Mutating a nanobody against a bacterial DUF4286 family protein

The site on this bacterial DUF4286 family protein posed a mixed chemical problem. Small hydrophobic side chains lay among charged ones along a helix, which ran through a loop into a strand with exposed backbone. A binder had to cover the nonpolar surface while compensating the polar groups for the water they lost.

Target sequence: MSTVYEVDLDLDAAIAEDYLAWLREHVAEILALPGFVDAQIQAVRDPAPASDRVRLCVSYRLDGPASLEAYLRDHAPRLRAQGMERFGGRFSASRRVMDILPR

Starting nanobody: QVQLQESGGGLVQAGGSLRLSCAASGSTFRIYSMGWYRQAPGKQRELVAVISSESTYYADSVKGRFTISRDNAKNTVYLQMDSLRPEDTAVYYCNAVVSGELFRRYWGQGTQVTVSS

Predicted starting complex, target first:
């Protein structure tokens, strides 16, 4: 349980309700894949987004960086395409990968 | 908490068919996706199929032979396995993704499938 994959989403507020309903299903599909442990969807409160935007963060925890590399190779293209097909032009995403440090 | 119970495993000759079922029960959490993994002796557990409200996914090794489906009213997932081969012999595990404070995975106890030549 050493890897966090974080997806930062910037949404047009007009699609945010529909996007979030879809996102819950999408996150659950990803979490069913090898090496994923759990996930959380957070709404960004501070810094506050502009009034016409909604910012979300999805944090996925994986059992290690090898599982994330396999996900990016074997599954990510088709799963990223789902969002682009439904909502392309109305959202942007940025991503980062982090290791969980020992306590 | 969510409890998963698999059924439908057994012994079958190569070329035959089996249908696995997995019923979910427990707390008030919503089940968002369900799936099947398998583990053959001495091997890593591997993904077989996943179903969500939006899509299905199949591992290449089972495409065209296996079909995943679900009955949301019964919180039950099914795996129809056709054209079975000896290499499909494994313990099959049900998996569910459930939302609460966070999205979590739950696993069943497994059901044995044995395909004889």
């Amino acid at each position: 349980m050493s890897t966090v994959y974080e997806v930062d989403l910037d949404l047009d507020a007009a699609i945010a309700e529909d996007y979030l309903a879809w996102l819950r299903e999408h996150v659950a599909e990803i979490l069913a894949l090898p090496g994923f442990v759990d996930a959380q969807i957070q709404a960004v409160r501070d810094p506050a987004p502009a009034s016409d935007r909604v910012r979300l963060c999805v944090s996925y925890r994986l059992d290690g960086p090898a599982s994330l590399e396999a996900y990016l190779r074997d599954h990510a293209p088709r799963l990223r395409a789902q969002g682009m097909e439904r909502f392309g032009g109305r959202f942007s995403a940025s991503r980062r990968v982090m290791d969980i440090l020992p306590r | 908490q969510v409890q998963l119970q698999e059924s439908g495993g057994g012994l079958v000759q190569a070329g035959g068919s089996l249908r696995l079922s997995c019923a979910a029960s427990g707390s008030t959490f919503r089940i968002y996706s369900m799936g099947w993994y398998r583990q053959a002796p001495g091997k890593q557990r591997e993904l077989v199929a996943v179903i969500s409200s939006e899509s299905t996914y199949y591992a290449d090794s089972v495409k065209g032979r296996f079909t995943i489906s679900r009955d949301n009213a019964k919180n039950t997932v099914y795996l129809q396995m056709d054209s079975l081969r000896p290499e499909d012999t494994a313990v099959y595990y049900c998996n569910a993704v459930v939302s609460g404070e966070l999205f979590r995975r739950y696993w069943g106890q497994g059901t044995q499938v044995t395909v004889s030549s």

All structures and binding effects here were computed, not measured, and may be mistaken. Numbering is sequential along each chain and follows no antibody scheme.

At the start, the binder's CDR1 lay against target R24, E25 and A28, and CDR2 reached across E29 to H75 and R78. The framework covered target P34, while CDR3 spanned the helix and the strand around A39. Each design was made from the template, meaning the best design so far.

1. The S33G, F103D variant's predicted grip on the target was looser than before. Binder F103, in CDR3, had nestled against target R24, V27, A28, A39 and I41; aspartate kept only the backbone hydrogen bond to A39. In CDR1, glycine gave up serine's bond to the target A28 backbone. A carboxylate probably suited that largely nonpolar patch poorly, though either mutation could have contributed.

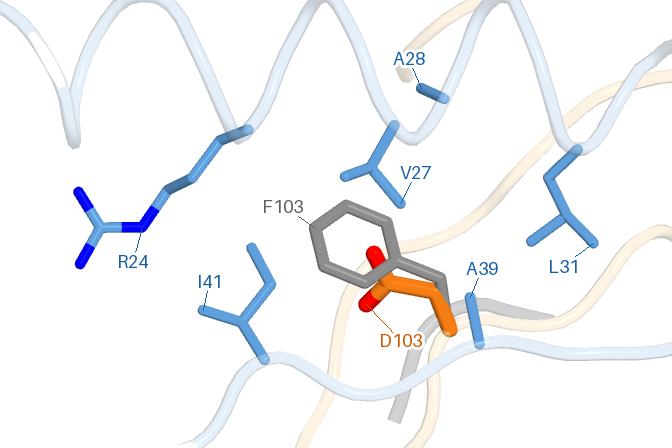
F103D is shown with the old side chain in gray, the new in orange, and target R24, V27, A28, L31, A39 and I41 in blue. Only one of the repeated predictions is pictured each time, with dashes for its possible hydrogen bonds; only those that persist from model to model count as bonds in the text.

2. The predicted outcome of S33A, S52M and E54L for engagement of the target was essentially no change. In CDR2, M52 gained packing against target E29, although binder S55 lost its hydrogen bond there. Alanine dropped the bond to target A28, and leucine gave up contact with W22 and a salt bridge to R86. Those contacts were apparently dispensable or offset, and the template stayed.

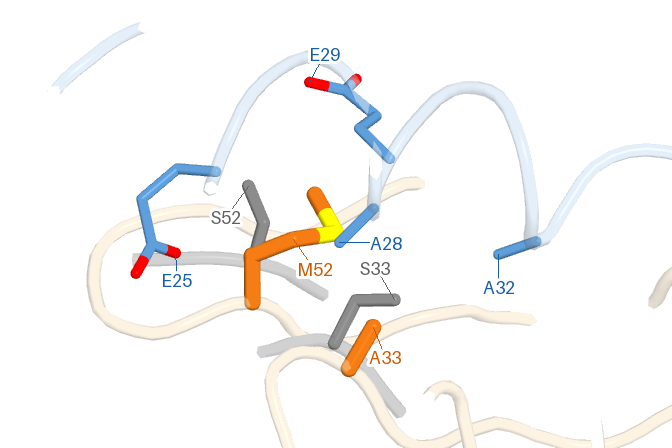
S33A and S52M are shown beside target E25, A28, E29 and A32.

3. After S52D and Y57K, the modelled interface was far less stable. No reliable pose emerged, so the new contacts were unknown. Binder S52 had sat near target E25 and E29, where aspartate might be repelled. Binder Y57 had rested on target H75 and R78, where lysine risked repulsion too.

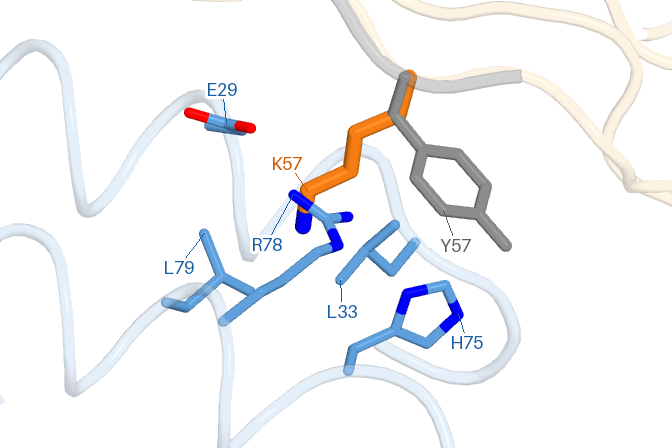
Y57K is laid onto the template's pose near target E29, H75 and R78.

4. Together, R30K, S52K, L102K and F103D sharply reduced predicted affinity. The nanobody could not be placed with confidence. In the template, R30 had paired with target E25, L102 had leaned on D38 and Q40, and F103 had bridged helix and strand. Charging both hydrophobic CDR3 residues was a possible cause, but no mutation was isolated.

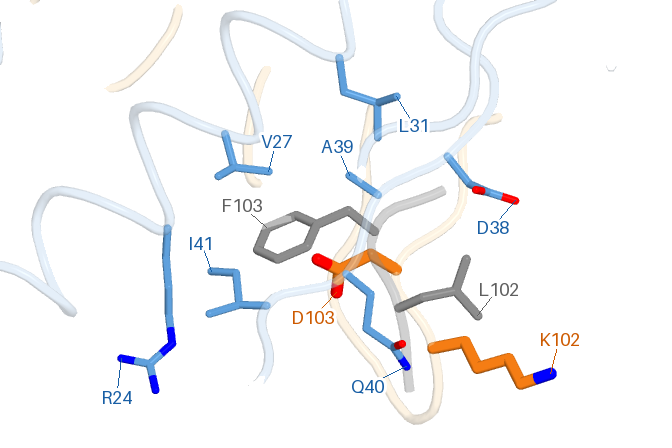
F103D and L102K are laid onto the template's pose near target V27, D38, A39, Q40 and I41.

5. In the F29G, S33T variant, the predicted interaction with the target was strengthened. Threonine lost serine's hydrogen bond to target A28 but packed against both A28 and E29, and binder S52 gained packing and a hydrogen bond with E29. The added methyl may have seated the loops better on the helix. Binder position 29 made no lasting contact before or after, so any effect there was presumably indirect. This became the template.

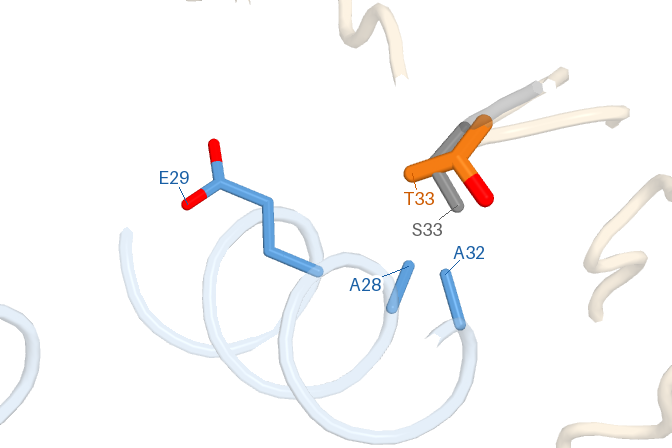
S33T is shown against target A28, E29 and A32.

6. With Y32T, E54S, N95Y and R104N, the predicted grip was far looser. Binder Y32 had covered target R24, E25 and A28, whereas threonine reached only E25. Salt bridges from binder E54 to target R86 and binder R30 to target E25 disappeared, as did the hold of binder R105 on A32. The new Y95 engaged target L31 and A32, perhaps crowding R105, while position 104 had little contact to lose.

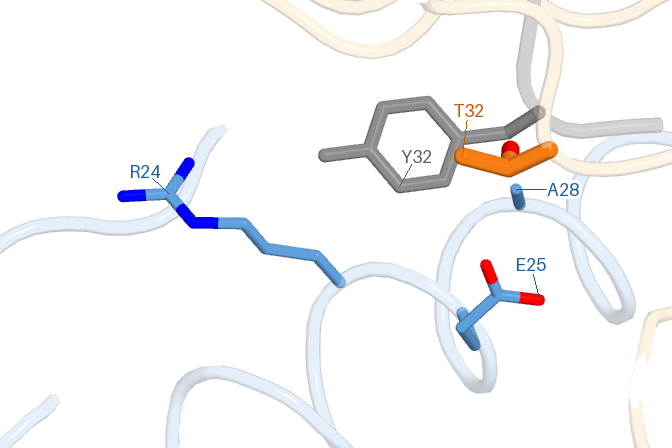
Y32T is shown beside target R24, E25 and A28.

7. The computed outcome of L102R, F103M and R105K was improved engagement. R102 kept leucine's packing and added a salt bridge to target D38 and a hydrogen bond to Q40, which binder E101 also engaged through a backbone bond. M103 still covered target R24, V27 and A28, and K105 still bonded to the backbone of L31, L33 and F36. The new polar contacts may have outweighed methionine's reduced packing. All three mutations entered the template.

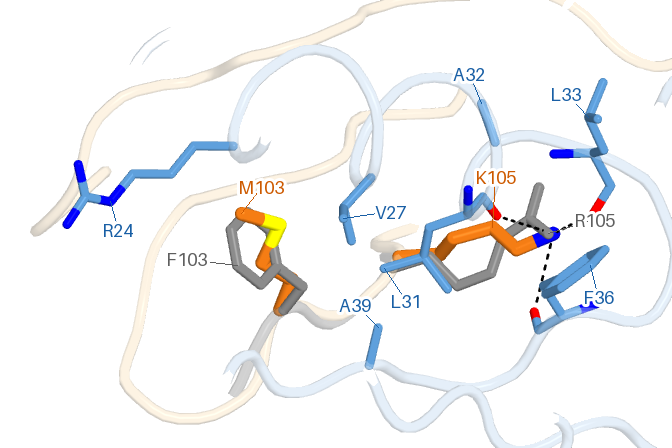
R105K and F103M are shown with target R24, V27, L31, L33, F36 and A39.

8. The interface after Y57E and K105R was predicted to be less stable. E57 formed a salt bridge with target R78 but surrendered tyrosine's packing on H75 and R78, and binder T33 and S52 no longer packed against E29. R105 regained its bond to the target A32 backbone. The charge pair seemed a poor exchange for the ring, although the reversion could also have cost something.

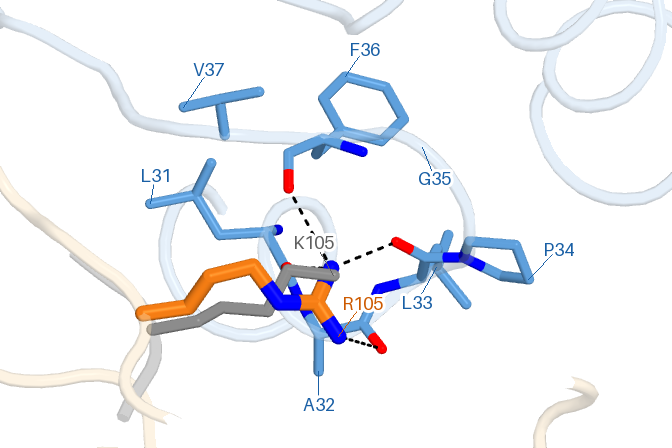
K105R is shown beside the target segment from L31 to V37.

9. The S53P and S55Y mutations reduced expected affinity. These CDR2 serines had hydrogen-bonded to target E25 and E29, respectively. Their replacements only packed against those glutamates, and binder S52 lost its packing on E29. Y55 also gained packing and a hydrogen bond with target R78, but small hydroxyl donors apparently served this acidic face better.

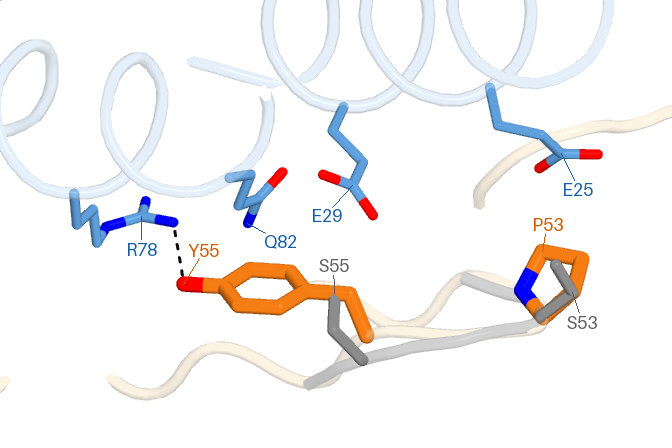
S55Y and S53P are shown with target E25, E29, R78 and Q82.

10. In the T33G, S52T, V97N, K105N variant, the modelled interaction was greatly weakened. Binder K105 had bonded to backbone carbonyls around the end of the target helix, a natural place for a positive charge. The shorter, neutral asparagine reached only L31. G33 shed its packing on target A28 and E29, which T52 now contacted, and N97 lost A32. The damage was probably shared.

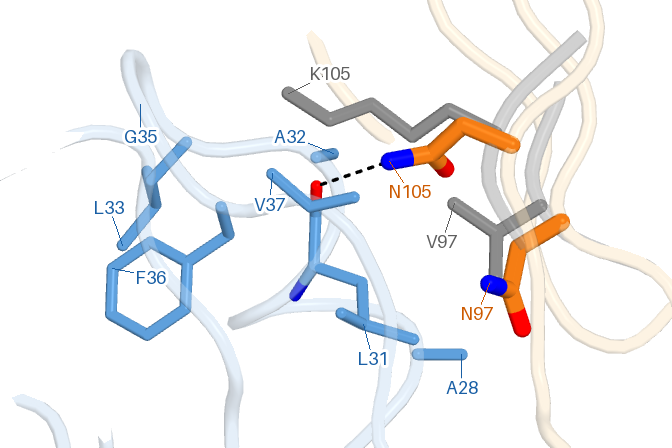
K105N and V97N are shown near target A28, L31, A32, L33 and F36.

11. The Y32L, R102Y variant's computed grip was about as tight as before. L32 retained only target A28, and Y102 merely rested on Q40, without the hydrogen bond or the D38 salt bridge. The contacts did not explain why so little changed, but the result cautioned against crediting R102 alone for design 7. Neither mutation was kept.

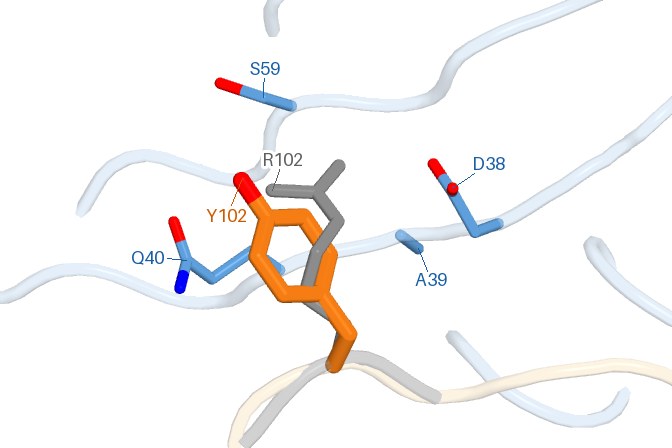
R102Y is shown beside target D38, A39, Q40 and S59.

12. For E54G, V98I, S99E and M103F, the predicted outcome was an improvement in engagement. In CDR3, E99 formed a salt bridge with target R24 where serine had made no stable contact, and the restored F103 again packed against A39 and I41. Either gain might have outweighed losing the bridge from binder E54 to target R86 and the bond from binder E101 to Q40. Position 98 stayed off the interface. This design became the template.

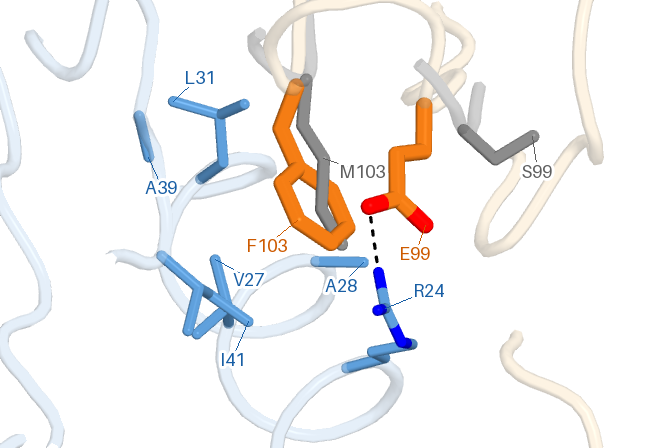
M103F and S99E are shown with target R24, V27, A28, A39 and I41.

13. After I98V and R102K, the modelled interface was plausibly as stable as before. Lysine preserved the salt bridge to target D38 and the packing on Q40, though not the hydrogen bond, and V98 remained out of contact. Either long cation seemed adequate beside this strand. The template was unchanged.

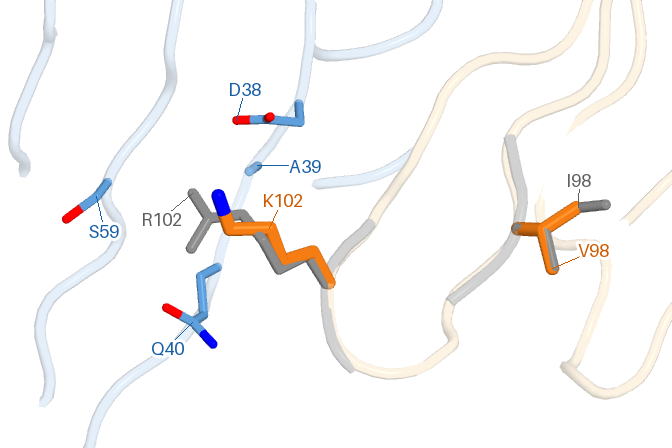
R102K and I98V are shown with target D38, A39, Q40 and S59.

14. Combining S52T, R102H and K105L greatly reduced predicted affinity. Leucine's side chain could not donate hydrogen bonds to the target L31, L33 and F36 backbone, and it only grazed the loop. H102 lost the bridge to target D38, and binder positions 52 and 55 stopped bonding to E29. Since design 11 had tolerated losing that bridge, suspicion fell more on the other losses.

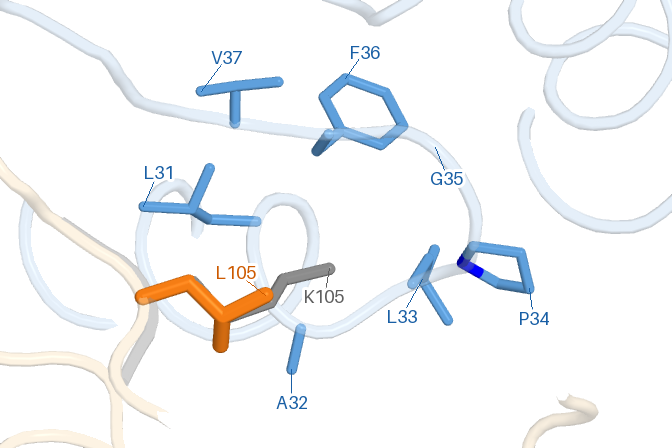
K105L is shown against target residues L31 through V37.

15. In the S52T, Y57N, F103T, K105R variant, the computed interaction was much weakened. T52 and N57 let go of target E29, H75 and R78. T103 kept the backbone bond to target A39 but packed only against L31. R105 bonded to target L33 and V37, missing L31 and F36, and framework Y37 slipped off P34. Such scattered losses suggested a shifted pose, which new strand contacts from binder E101 and R102 did not rescue.

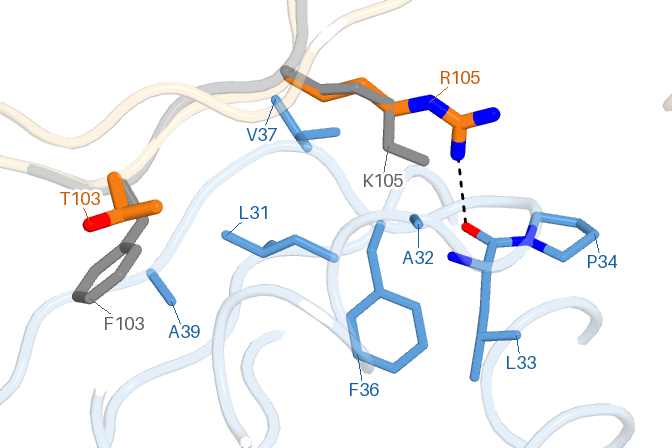
K105R and F103T are shown near target L31, A32, L33, V37 and A39.

16. With S52K, F103R and K105V, the expected grip was far looser. No dependable pose was found, leaving only the old contacts to reason from. Arginine would have brought charge to the patch around target V27 and I41, while valine could not have replaced lysine's bonds to the target backbone. K52 might also have been too long for serine's place beside target E29.

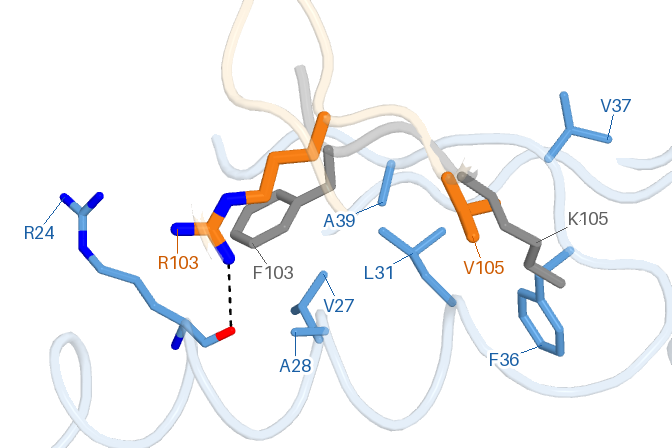
F103R and K105V are laid onto the template's pose near target R24, V27, L31, F36 and A39.

17. The modelled outcome of R30K and T33V was no appreciable change in engagement. K30 maintained the salt bridge to target E25. V33, similar in shape to threonine, kept target A28 and E29 and picked up A32 as binder V50 lost it. The threonine hydroxyl therefore seemed unnecessary, but the template stood.

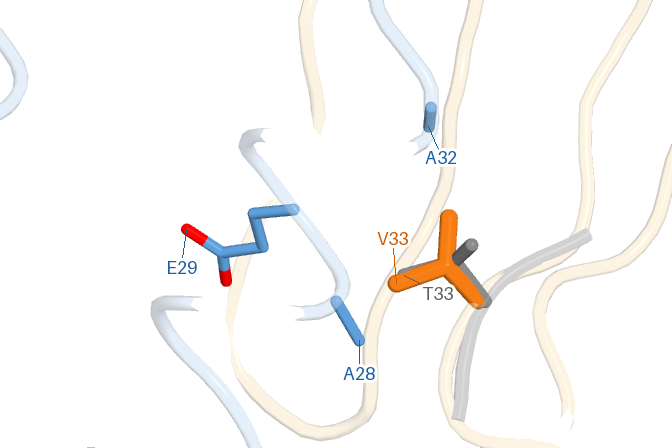
T33V is shown against target A28, E29 and A32.

18. The interface after V97I, R102N, R104I and K105S was predicted to be far less stable. I97 kept valine's contacts, but the other mutations stripped CDR3 of positive charge. The bridges from binder R102 and R104 to target D38 vanished, and S105 fell short of the target backbone. Binder Y37 also lost target L33 and P34, and binder E99 lost R24, suggesting that the disturbance spread.

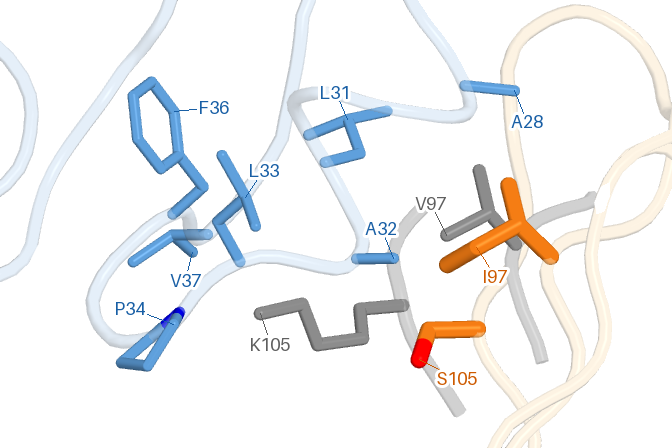
V97I and K105S are shown with target A28, L31, A32, L33 and F36.

19. The Y32V and F103L mutations reduced computed affinity. L103 retained target V27, A28 and the backbone bond to A39, but no longer packed against R24, A39 or I41. V32 also lost target R24, and binder R104 came close to the like-charged target R61. The smaller side chains probably left the surface underfilled, though their effects were not separated.

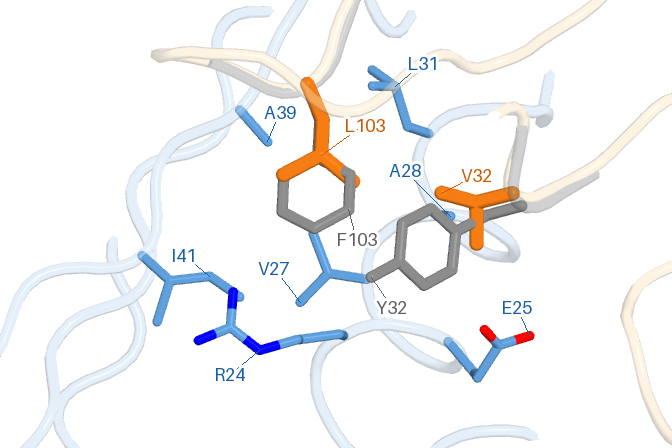
F103L and Y32V are shown beside target R24, E25, V27, A28, A39 and I41.

The best design overall was design 12, predicted to bind far better than the starting nanobody. It carried F29G, S33T, E54G, V98I, S99E, L102R and R105K, with phenylalanine restored at 103.

Final sequence: QVQLQESGGGLVQAGGSLRLSCAASGSTGRIYTMGWYRQAPGKQRELVAVISSGSTYYADSVKGRFTISRDNAKNTVYLQMDSLRPEDTAVYYCNAVIEGERFRKYWGQGTQVTVSS

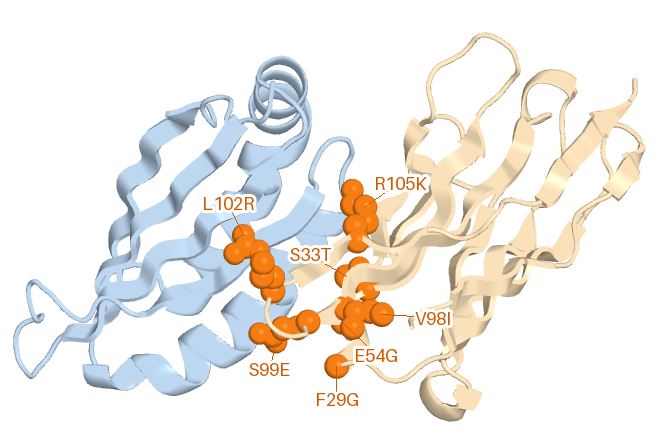
The final complex is shown with the target in pale blue, the binder in pale orange, and side chains that differ from the start as orange spheres.

Because mutations always came in groups, the preferences of single positions remained inferences. The predictions favored a CDR3 anchored at binder positions 103 and 105. Position 103 called for a large hydrophobic side chain between the target's helix and strand, with phenylalanine packing most fully and methionine workable. Position 105 called for lysine or arginine to reach the carbonyls at the helix end. Nearby, binder E99 complemented target R24 and a cation at 102 complemented D38, although that position also tolerated tyrosine.

Elsewhere on the binder, the predictions favored threonine or valine at 33, serines at 52, 53 and 55 facing the target's glutamates, and tyrosine at 57 against target H75 and R78. Binder V97 and framework Y37 and L47 completed the cover over helix and loop, while E54 appeared expendable. The changes to avoid were charged or smaller residues at 103, neutral ones at 105, charge at 52, and loss of the ring at 57.